# Substitutions in a minibinder against a metal-dependent transcriptional regulator

The surface covered by the binder was mostly helical, with exposed nonpolar and aromatic side chains, charged residues among them, and a short loop at one edge. It belonged to the target, a metal-dependent transcriptional regulator from Eubacteriales. The binder was a helical protein of 92 residues.

Target sequence: MKLHTSGEDYLEAILIQQNRNGCARSVDVAEFLGVSKASVCRAIRLLREGGFVDMDREKLLRLTKVGLEAARRIYERHCLLTEILIALGVDAETAEEDACRIEHDLSADSFGKIREFWQKRTGETESRSALGPEAAEEFGEPARTTA

Starting binder: SEREEELAFRVWFLEMENRLIAARIPQLIENGSNEKLREEIEELERIREKARELLEEVEDPEELEKLKKLIRSVERLIRRLEREIKKREAAQ

Co-folded model of the target and the binder:
């Protein structure tokens, strides 16, 4: 059980469940986050009071416009930081765990700089591989990442 | 509009999921079990199915192009994983 799960972790989990499964249920959020059902119920009540989450009559969770924006920001950070750490050679499982530790702690300015740096770097790599994905595979760059 | 924003978000989400899977694939091929490889294929197939559904709803040409590129990327990744599984099974 995670004792320090933030409200943003709950919003992210709801986002992921909704987009992967078409719906978000409290039991699936609890399993995804590794927390008790009681913890989820308390967190959802607070998030509903804050205007981040709605619950329909069938007990399905939905993100409000504000909740969706918050969830999108955190998920973008999670995905980008994970991708960067993997590219640096960190084991994929460790990269995902470390991204979770970092994603809440960055200022918006610092994350924005990291995103710009990474997008430029990946854009430059894609430009060098402008011959297409098939040509890039023959050219040898992917072989190093698969080794 | 609100509808167009919602559709663009769904496209973005699928793109992010695909990028994460792609980033993991080299390590999965090196160290992952066949079970893990098949799990990733199932996720990629789900992404492909959702992207195809969005092709029928999205009207914005930029978002349509993103979806078409995403589907091609997903299919390439599926083939790469399937080849690895076949290679391992042939070596047994």

The binder's first helix supplied most of the interface, running from target Leu15 and Leu68, past Tyr75 and Cys79, to the loop at Val90 and Asp91. Each mutant was made from the incumbent, the best design up to that point, and compared with it. All structures and outcomes here were computed, and none was measured.

## p.Arg10Met

Binder Arg10, in the first helix, only grazed target Asn19. With methionine there, the mutant ranked lower and was dropped. It could not be placed reliably on the target, a result that so faint a contact did not explain.

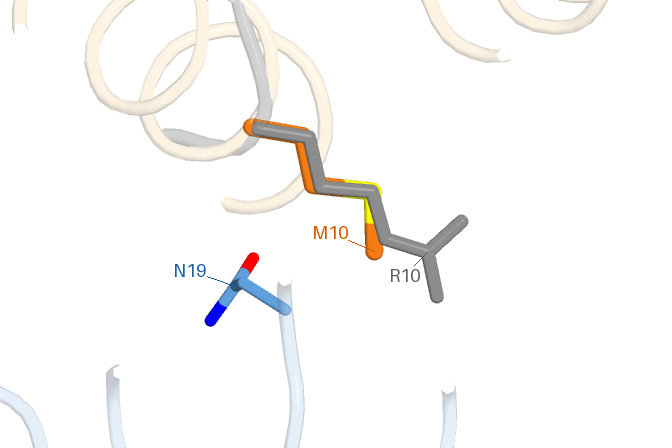
p.Arg10Met overlaid on the incumbent's pose, with the old side chain gray, the new one orange and target Asn19 blue. The close-ups each come from a single predicted structure, whose polar contacts are dashed; the text follows the consensus of the predictions, so the two can differ.

## p.Glu17Leu

Glu17, also in the binder's first helix, formed a salt bridge with target Arg20. Leucine was computed to be strongly unfavorable. No dependable binding mode emerged, plausibly because a hydrocarbon side chain could not replace the charge pairing.

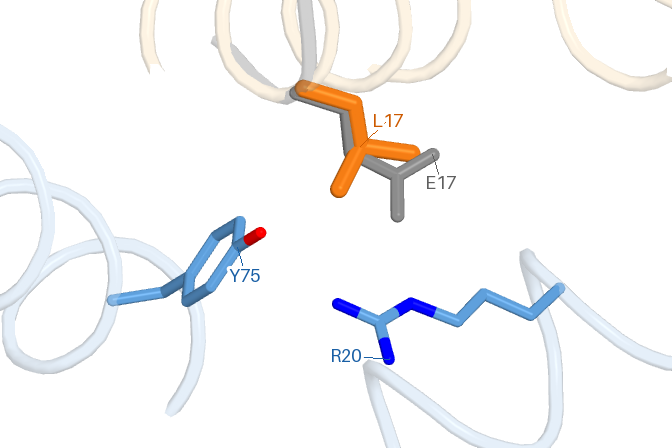
p.Glu17Leu overlaid on the incumbent's pose, beside target Arg20 and Tyr75.

## p.Glu17Gly/p.Arg24Phe/p.Arg46Phe

Binder Glu17 paired with target Arg20, binder Arg24 rested against target Ala92, and Arg46 in the binder's second helix lay near the like charge of target Arg20. The triple mutant ranked far lower, and its placement was uncertain. Any relief of repulsion may have been outweighed by losing the salt bridge or by putting flexible glycine into a helix.

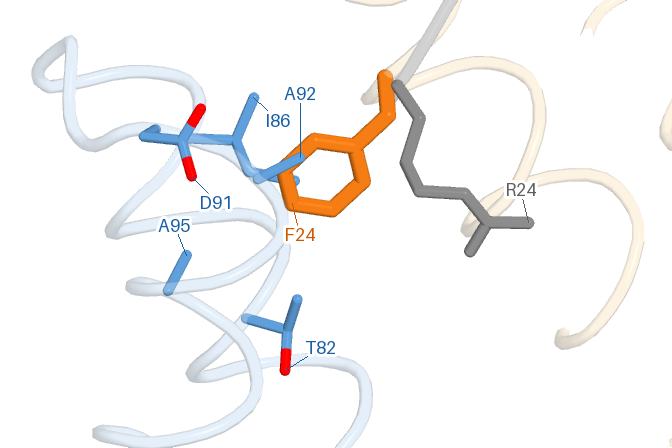
p.Arg24Phe overlaid on the incumbent's pose, near target Thr82, Ile86, Asp91 and Ala92.

## p.Arg19His/p.Arg46Ala/p.Arg80Leu

Three binder arginines were replaced: Arg19, which bridged to target Glu83; Arg46, near target Arg20; and third-helix Arg80, which brushed target Pro142. The combination was computed to be unfavorable and gave no trustworthy pose. Histidine, shorter and mostly neutral, probably could not maintain the bridge, though the other substitutions may have contributed.

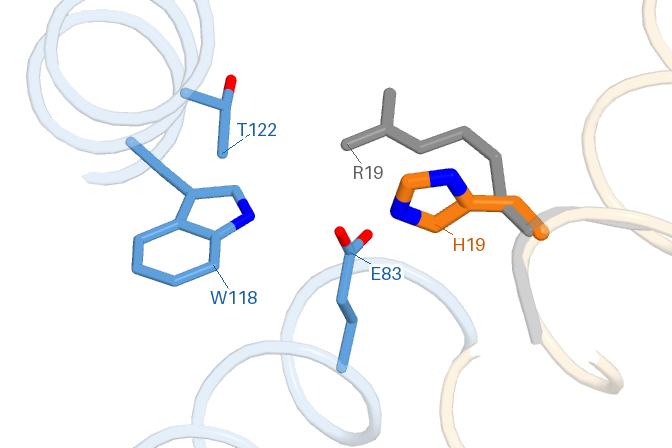
p.Arg19His overlaid on the incumbent's pose, with target Glu83, Trp118 and Thr122.

## p.Glu15Arg

Glu15 sat in the binder's first helix without any lasting contact with the target. When its charge was reversed, the modelled interface improved, and this mutant became the incumbent. The binder shifted, yet Arg15 found no consistent partner either. Direct contacts did not explain the gain, although longer-range attraction to acidic parts of the target was one possibility.

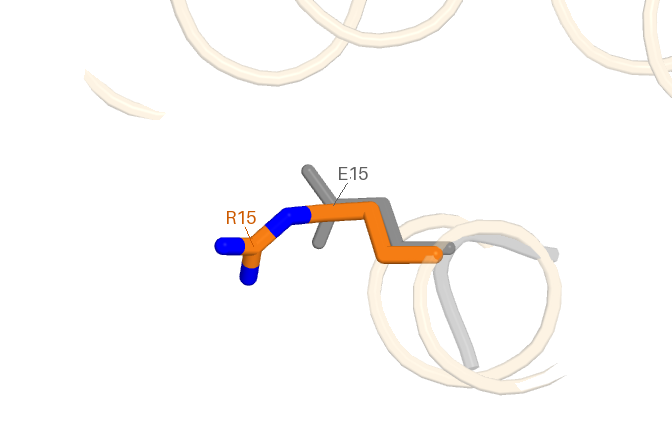
p.Glu15Arg, with no target residue near enough to be drawn.

## p.Arg19Val

In the new incumbent, binder Arg19 both leaned on target Glu83 and formed a salt bridge with it. The valine mutant ranked lower. In a shifted pose, Val19 still touched target Glu83 but offered no charge, suggesting that the ionic pairing mattered beyond simple contact.

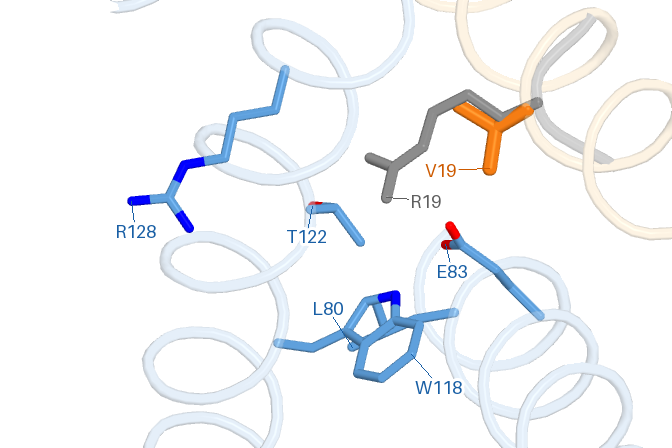
p.Arg19Val among target Leu80, Glu83, Trp118, Thr122 and Arg128.

## p.Phe9Leu

Phe9, early in the binder's first helix, lay against target Leu15, Leu68 and Arg72. With leucine, the modelled interface deteriorated sharply. No reliable pose remained, so preserving nonpolar character was apparently insufficient. Leucine may have lacked an interaction that the flat ring could make with the target arginine.

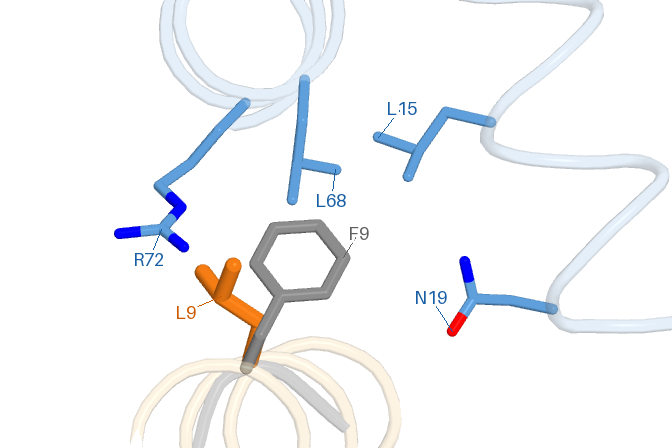
p.Phe9Leu overlaid on the incumbent's pose, facing target Leu15, Asn19, Leu68 and Arg72.

## p.Ala23Asn

Farther along that helix, binder Ala23 sat against target Glu83. Asparagine was computed to be highly unfavorable, leaving the complex without a well-defined arrangement. The larger polar group may have crowded a close approach between helices, and asparagine is also a poorer helix former than alanine.

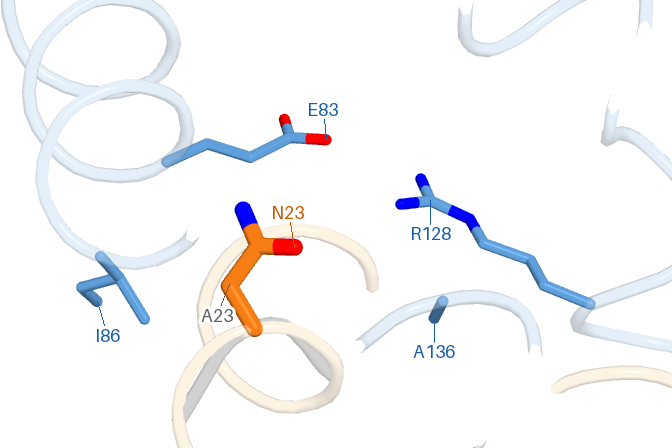
p.Ala23Asn overlaid on the incumbent's pose, near target Glu83, Ile86, Arg128 and Ala136.

## p.Leu77Phe

Leu77, in the binder's third helix, had no regular contact with the target. The phenylalanine mutant ranked about level with the incumbent, which was retained. The ring found no steady partner, and although a shift brought binder Met16 against target Glu76, this yielded no clear benefit.

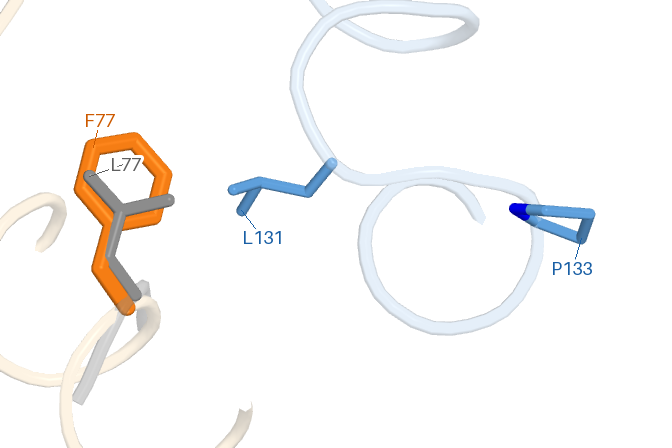
p.Leu77Phe with target Leu131 and Pro133.

## p.Trp12Arg/p.Arg24Tyr/p.Pro26Lys

In the binder's first helix, Trp12 lay across target Arg72, Tyr75 and Glu76. Binder Arg24 touched target Ala92, while binder Pro26 had no stable partner. Replacing all three made the modelled interface deteriorate severely, with no credible pose. One likely contributor was the exchange of a broad aromatic ring for a positive charge beside target Arg72.

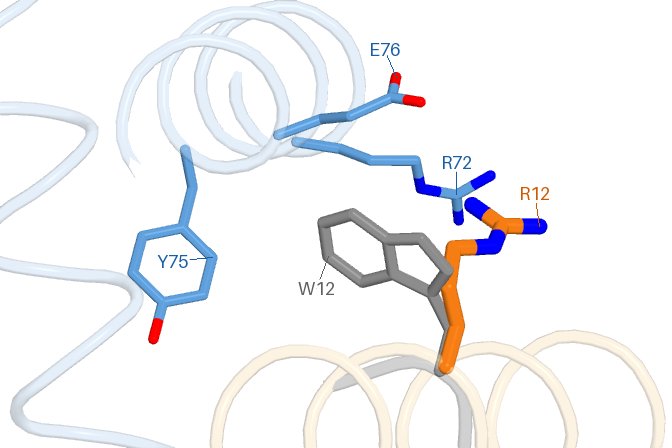
p.Trp12Arg overlaid on the incumbent's pose, against target Arg72, Tyr75 and Glu76.

## p.Leu20Glu

Binder Leu20 covered target Cys79 and Thr82 near the middle of the interface. The glutamate mutant ranked much lower and could not be positioned with confidence. Burying a carboxylate is costly without a compensating partner, and nearby target Glu83 probably added repulsion.

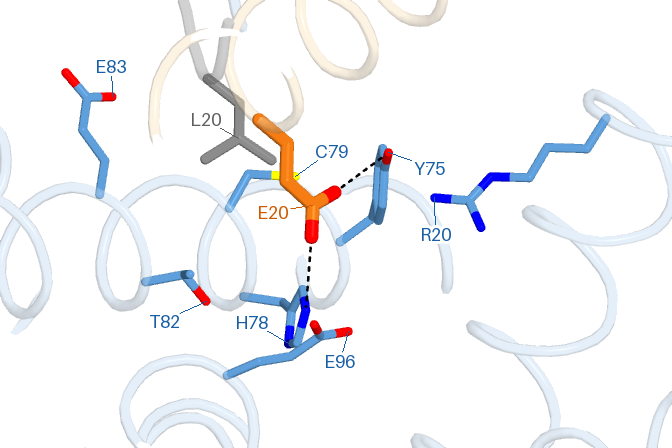
p.Leu20Glu with target residues including Tyr75, Cys79, Thr82 and Glu83.

## p.Trp12Met/p.Glu17Gln/p.Arg76Leu

These substitutions removed the binder's Trp12 ring from target Arg72, Tyr75 and Glu76, neutralized binder Glu17 opposite target Arg20, and replaced third-helix Arg76, which skimmed target Leu131. Together they were computed to be very unfavorable. The binding mode was unresolved. Reduced aromatic packing and a lost salt bridge were both plausible causes, and they could not be separated.

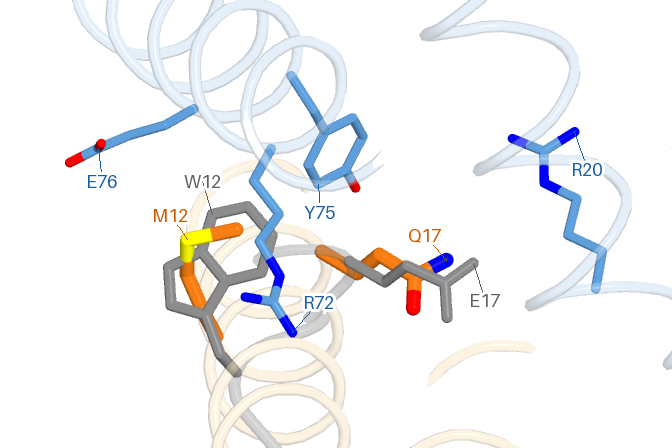
p.Trp12Met/p.Glu17Gln beside target Arg20, Arg72, Tyr75 and Glu76.

## p.Ala23Arg/p.Arg76Ile/p.Arg80Ile

Binder Ala23 contacted target Glu83. In the binder's third helix, Arg76 just reached target Leu131 and Arg80 had no persistent contact. This mutant ranked far below the incumbent and lacked a reliable pose. Arginine might have paired with target Glu83, but the result, like that for asparagine, suggested limited room at binder position 23. The isoleucines could also have contributed.

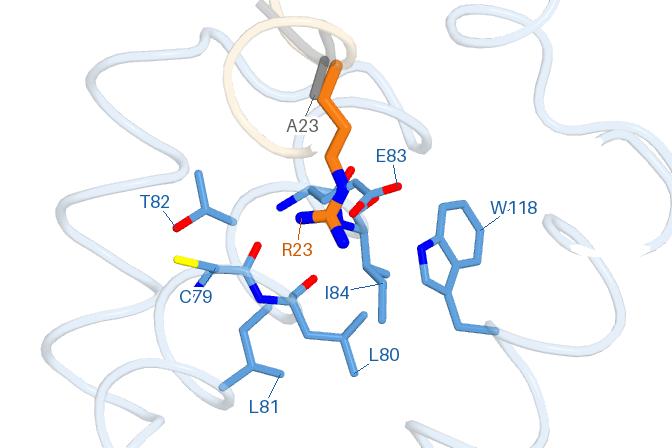
p.Ala23Arg overlaid on the incumbent's pose, with target Cys79 through Ile84 and Trp118.

## p.Phe9Asn/p.Met16Lys/p.Arg24Lys

These sites spanned the first helix. Binder Phe9 contacted target Leu15, Leu68 and Arg72, binder Met16 touched target Cys79, and binder Arg24 met target Ala92. The modelled interface improved greatly, and the mutant, still carrying Arg15, became the incumbent.

In the shifted pose, binder Asn9 lay against target Arg72 and hydrogen-bonded to it. Binder Lys16 rested on target Tyr75, while binder Lys24 kept the Ala92 contact and gained a salt bridge to target Glu96. The new polar pairings plausibly helped, but no substitution was tested alone. Asparagine's ability to accept a hydrogen bond might explain why it was accommodated here when leucine on its own was not.

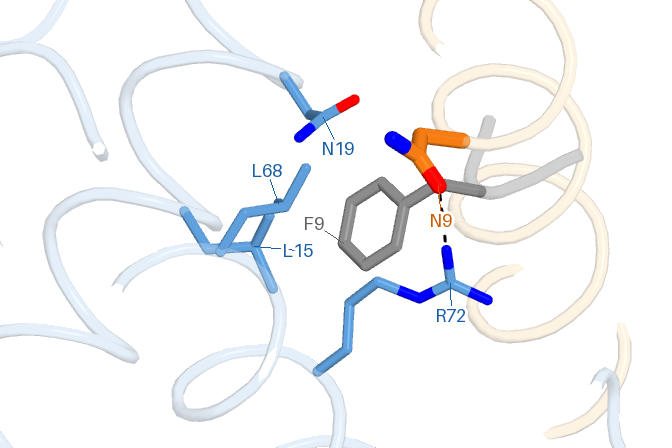
p.Phe9Asn with target Leu15, Asn19, Leu68 and Arg72.

## p.Asn9Arg/p.Glu17Trp/p.Leu77Phe

Binder Asn9 now hydrogen-bonded to target Arg72, binder Glu17 still paired with target Arg20, and binder Leu77 remained without a steady partner. Their joint replacement was computed to be strongly unfavorable, and no convincing pose was found. Since p.Leu77Phe had been neutral earlier, the likelier causes were a positive charge facing target Arg72 and a bulky ring in place of the salt bridge.

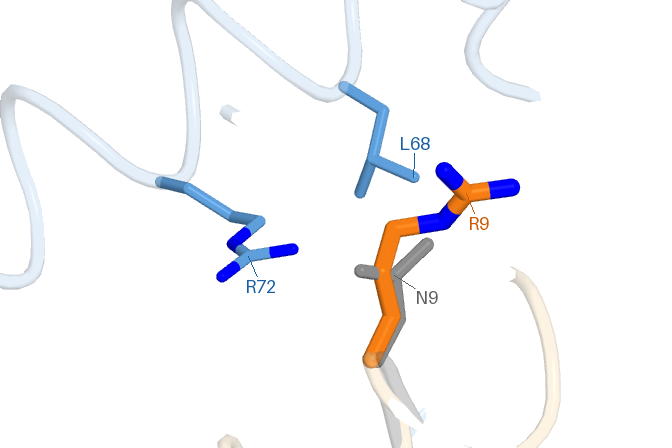
p.Asn9Arg overlaid on the incumbent's pose, near target Leu68 and Arg72.

## p.Arg10Asn/p.Phe13Leu/p.Asn18Ala

In the first helix, binder Phe13 nestled among target Leu15, Ile16, Asn19 and Tyr75. Binder Arg10 lightly touched target Asn19, and binder Asn18 had no lasting contact. The mutant ranked lower. As the pose shifted, Leu13 lost target Ile16 but kept the other neighbors, while the contacts of binder positions 10 and 18 were unchanged. Less complete filling of this patch was a reasonable, though unisolated, explanation.

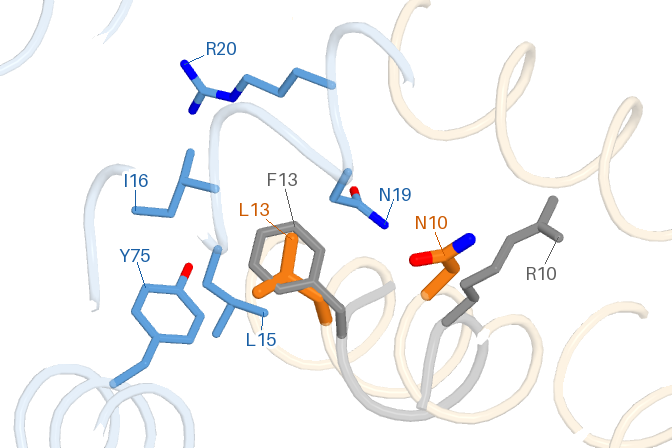
p.Arg10Asn/p.Phe13Leu near target Leu15, Ile16, Asn19, Arg20 and Tyr75.

## p.Glu43Pro/p.Lys50Arg/p.Glu63Tyr

Lys50, in the binder's second helix, made glancing contact with target Asn19 and Arg20. Binder Glu43 and Glu63, in the second and third helices, had no regular partners. The ranking was essentially unchanged, so the incumbent stayed. Binder Arg50 hydrogen-bonded to the backbone of target Arg20, and in the shifted pose binder Phe13 and Glu17 also pressed against that residue. A cost elsewhere, perhaps proline in a helix, may have offset these contacts.

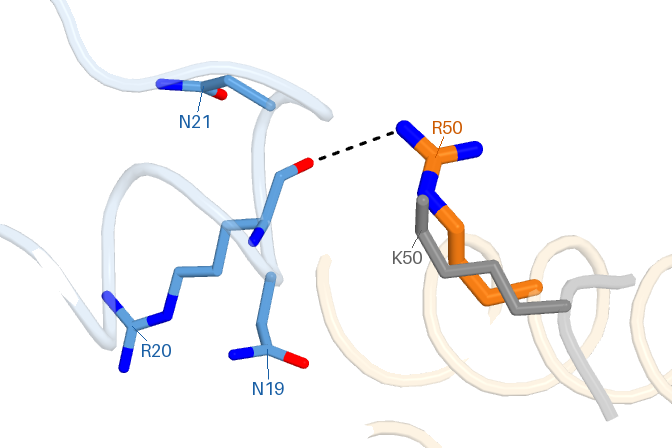
p.Lys50Arg beside target Asn19, Arg20 and Asn21.

## p.Phe13Glu/p.Ala23Thr/p.Lys69Ala

Binder Phe13 covered target Leu15, Ile16, Asn19 and Tyr75, binder Ala23 met target Glu83, and Lys69 in the binder's third helix had no consistent contact. With these three replaced, the modelled interface deteriorated greatly.

The pose shifted, and binder Glu13 formed a hydrogen bond to target Asn19 and a salt bridge to target Arg72. Binder Thr23 touched target Glu83 and Ile86, while binder Ala69 gained no partner. The polar bonds probably failed to repay the lost aromatic packing, although the branched threonine may also have been costly.

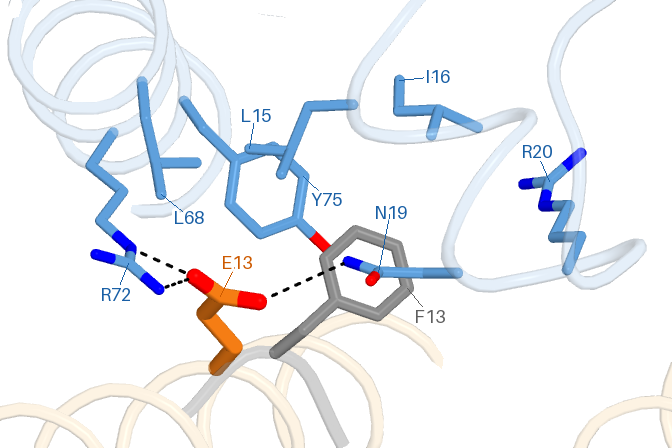
p.Phe13Glu with target residues including Leu15, Ile16, Asn19, Arg72 and Tyr75.

## The resulting design: p.Phe9Asn/p.Glu15Arg/p.Met16Lys/p.Arg24Lys

The best design overall carried these four substitutions and ranked far higher than the starting binder.

Final binder: SEREEELANRVWFLRKENRLIAAKIPQLIENGSNEKLREEIEELERIREKARELLEEVEDPEELEKLKKLIRSVERLIRRLEREIKKREAAQ

Its interface was predicted with confidence. In this model, binder Arg15 lay against target Glu138, a contact not seen when it was introduced, and binder Arg19 touched target Phe139.

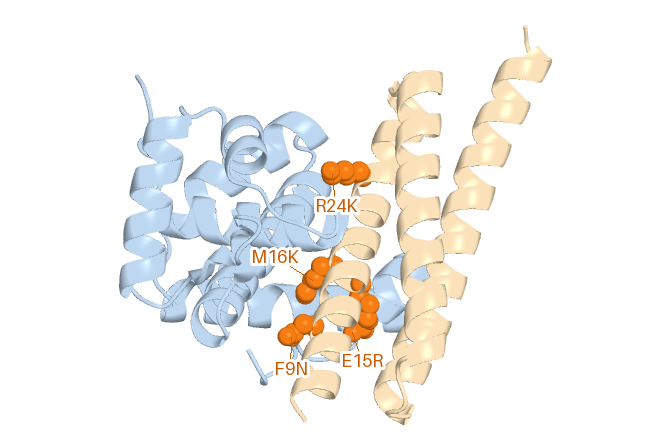
The final complex, with the target pale blue, the binder pale orange and the side chains that differ from the start as orange spheres.

## What the predictions favored

The predictions favored one binder helix presenting aromatic and nonpolar side chains among well-matched polar ones. Binder Trp12 covered target Arg72 and Tyr75, binder Phe13 filled the patch around target Leu15 and Ile16, and binder Leu20 covered target Cys79 and Thr82. A small alanine was preferred at binder position 23. The evidence for both aromatic residues came only from combined substitutions.

Around this core, the favored pattern was an acid at binder position 17 facing target Arg20 and an arginine at binder position 19 facing target Glu83. Binder Arg15 was favorable on its own. Binder Asn9, Lys16 and Lys24 were favorable as a set, meeting target Arg72, Tyr75 and Glu96, respectively. Binder Gln27 hydrogen-bonded to the backbone of target Val90 and Ala92, but was never varied.

The predictions argued against removing the salt bridges at binder positions 17 and 19, placing an acid at 20 or probably 13, enlarging 23, or using leucine at 9. Substitutions in the second and third helices brought no clear gain in the mutants tried, even when contacts were added.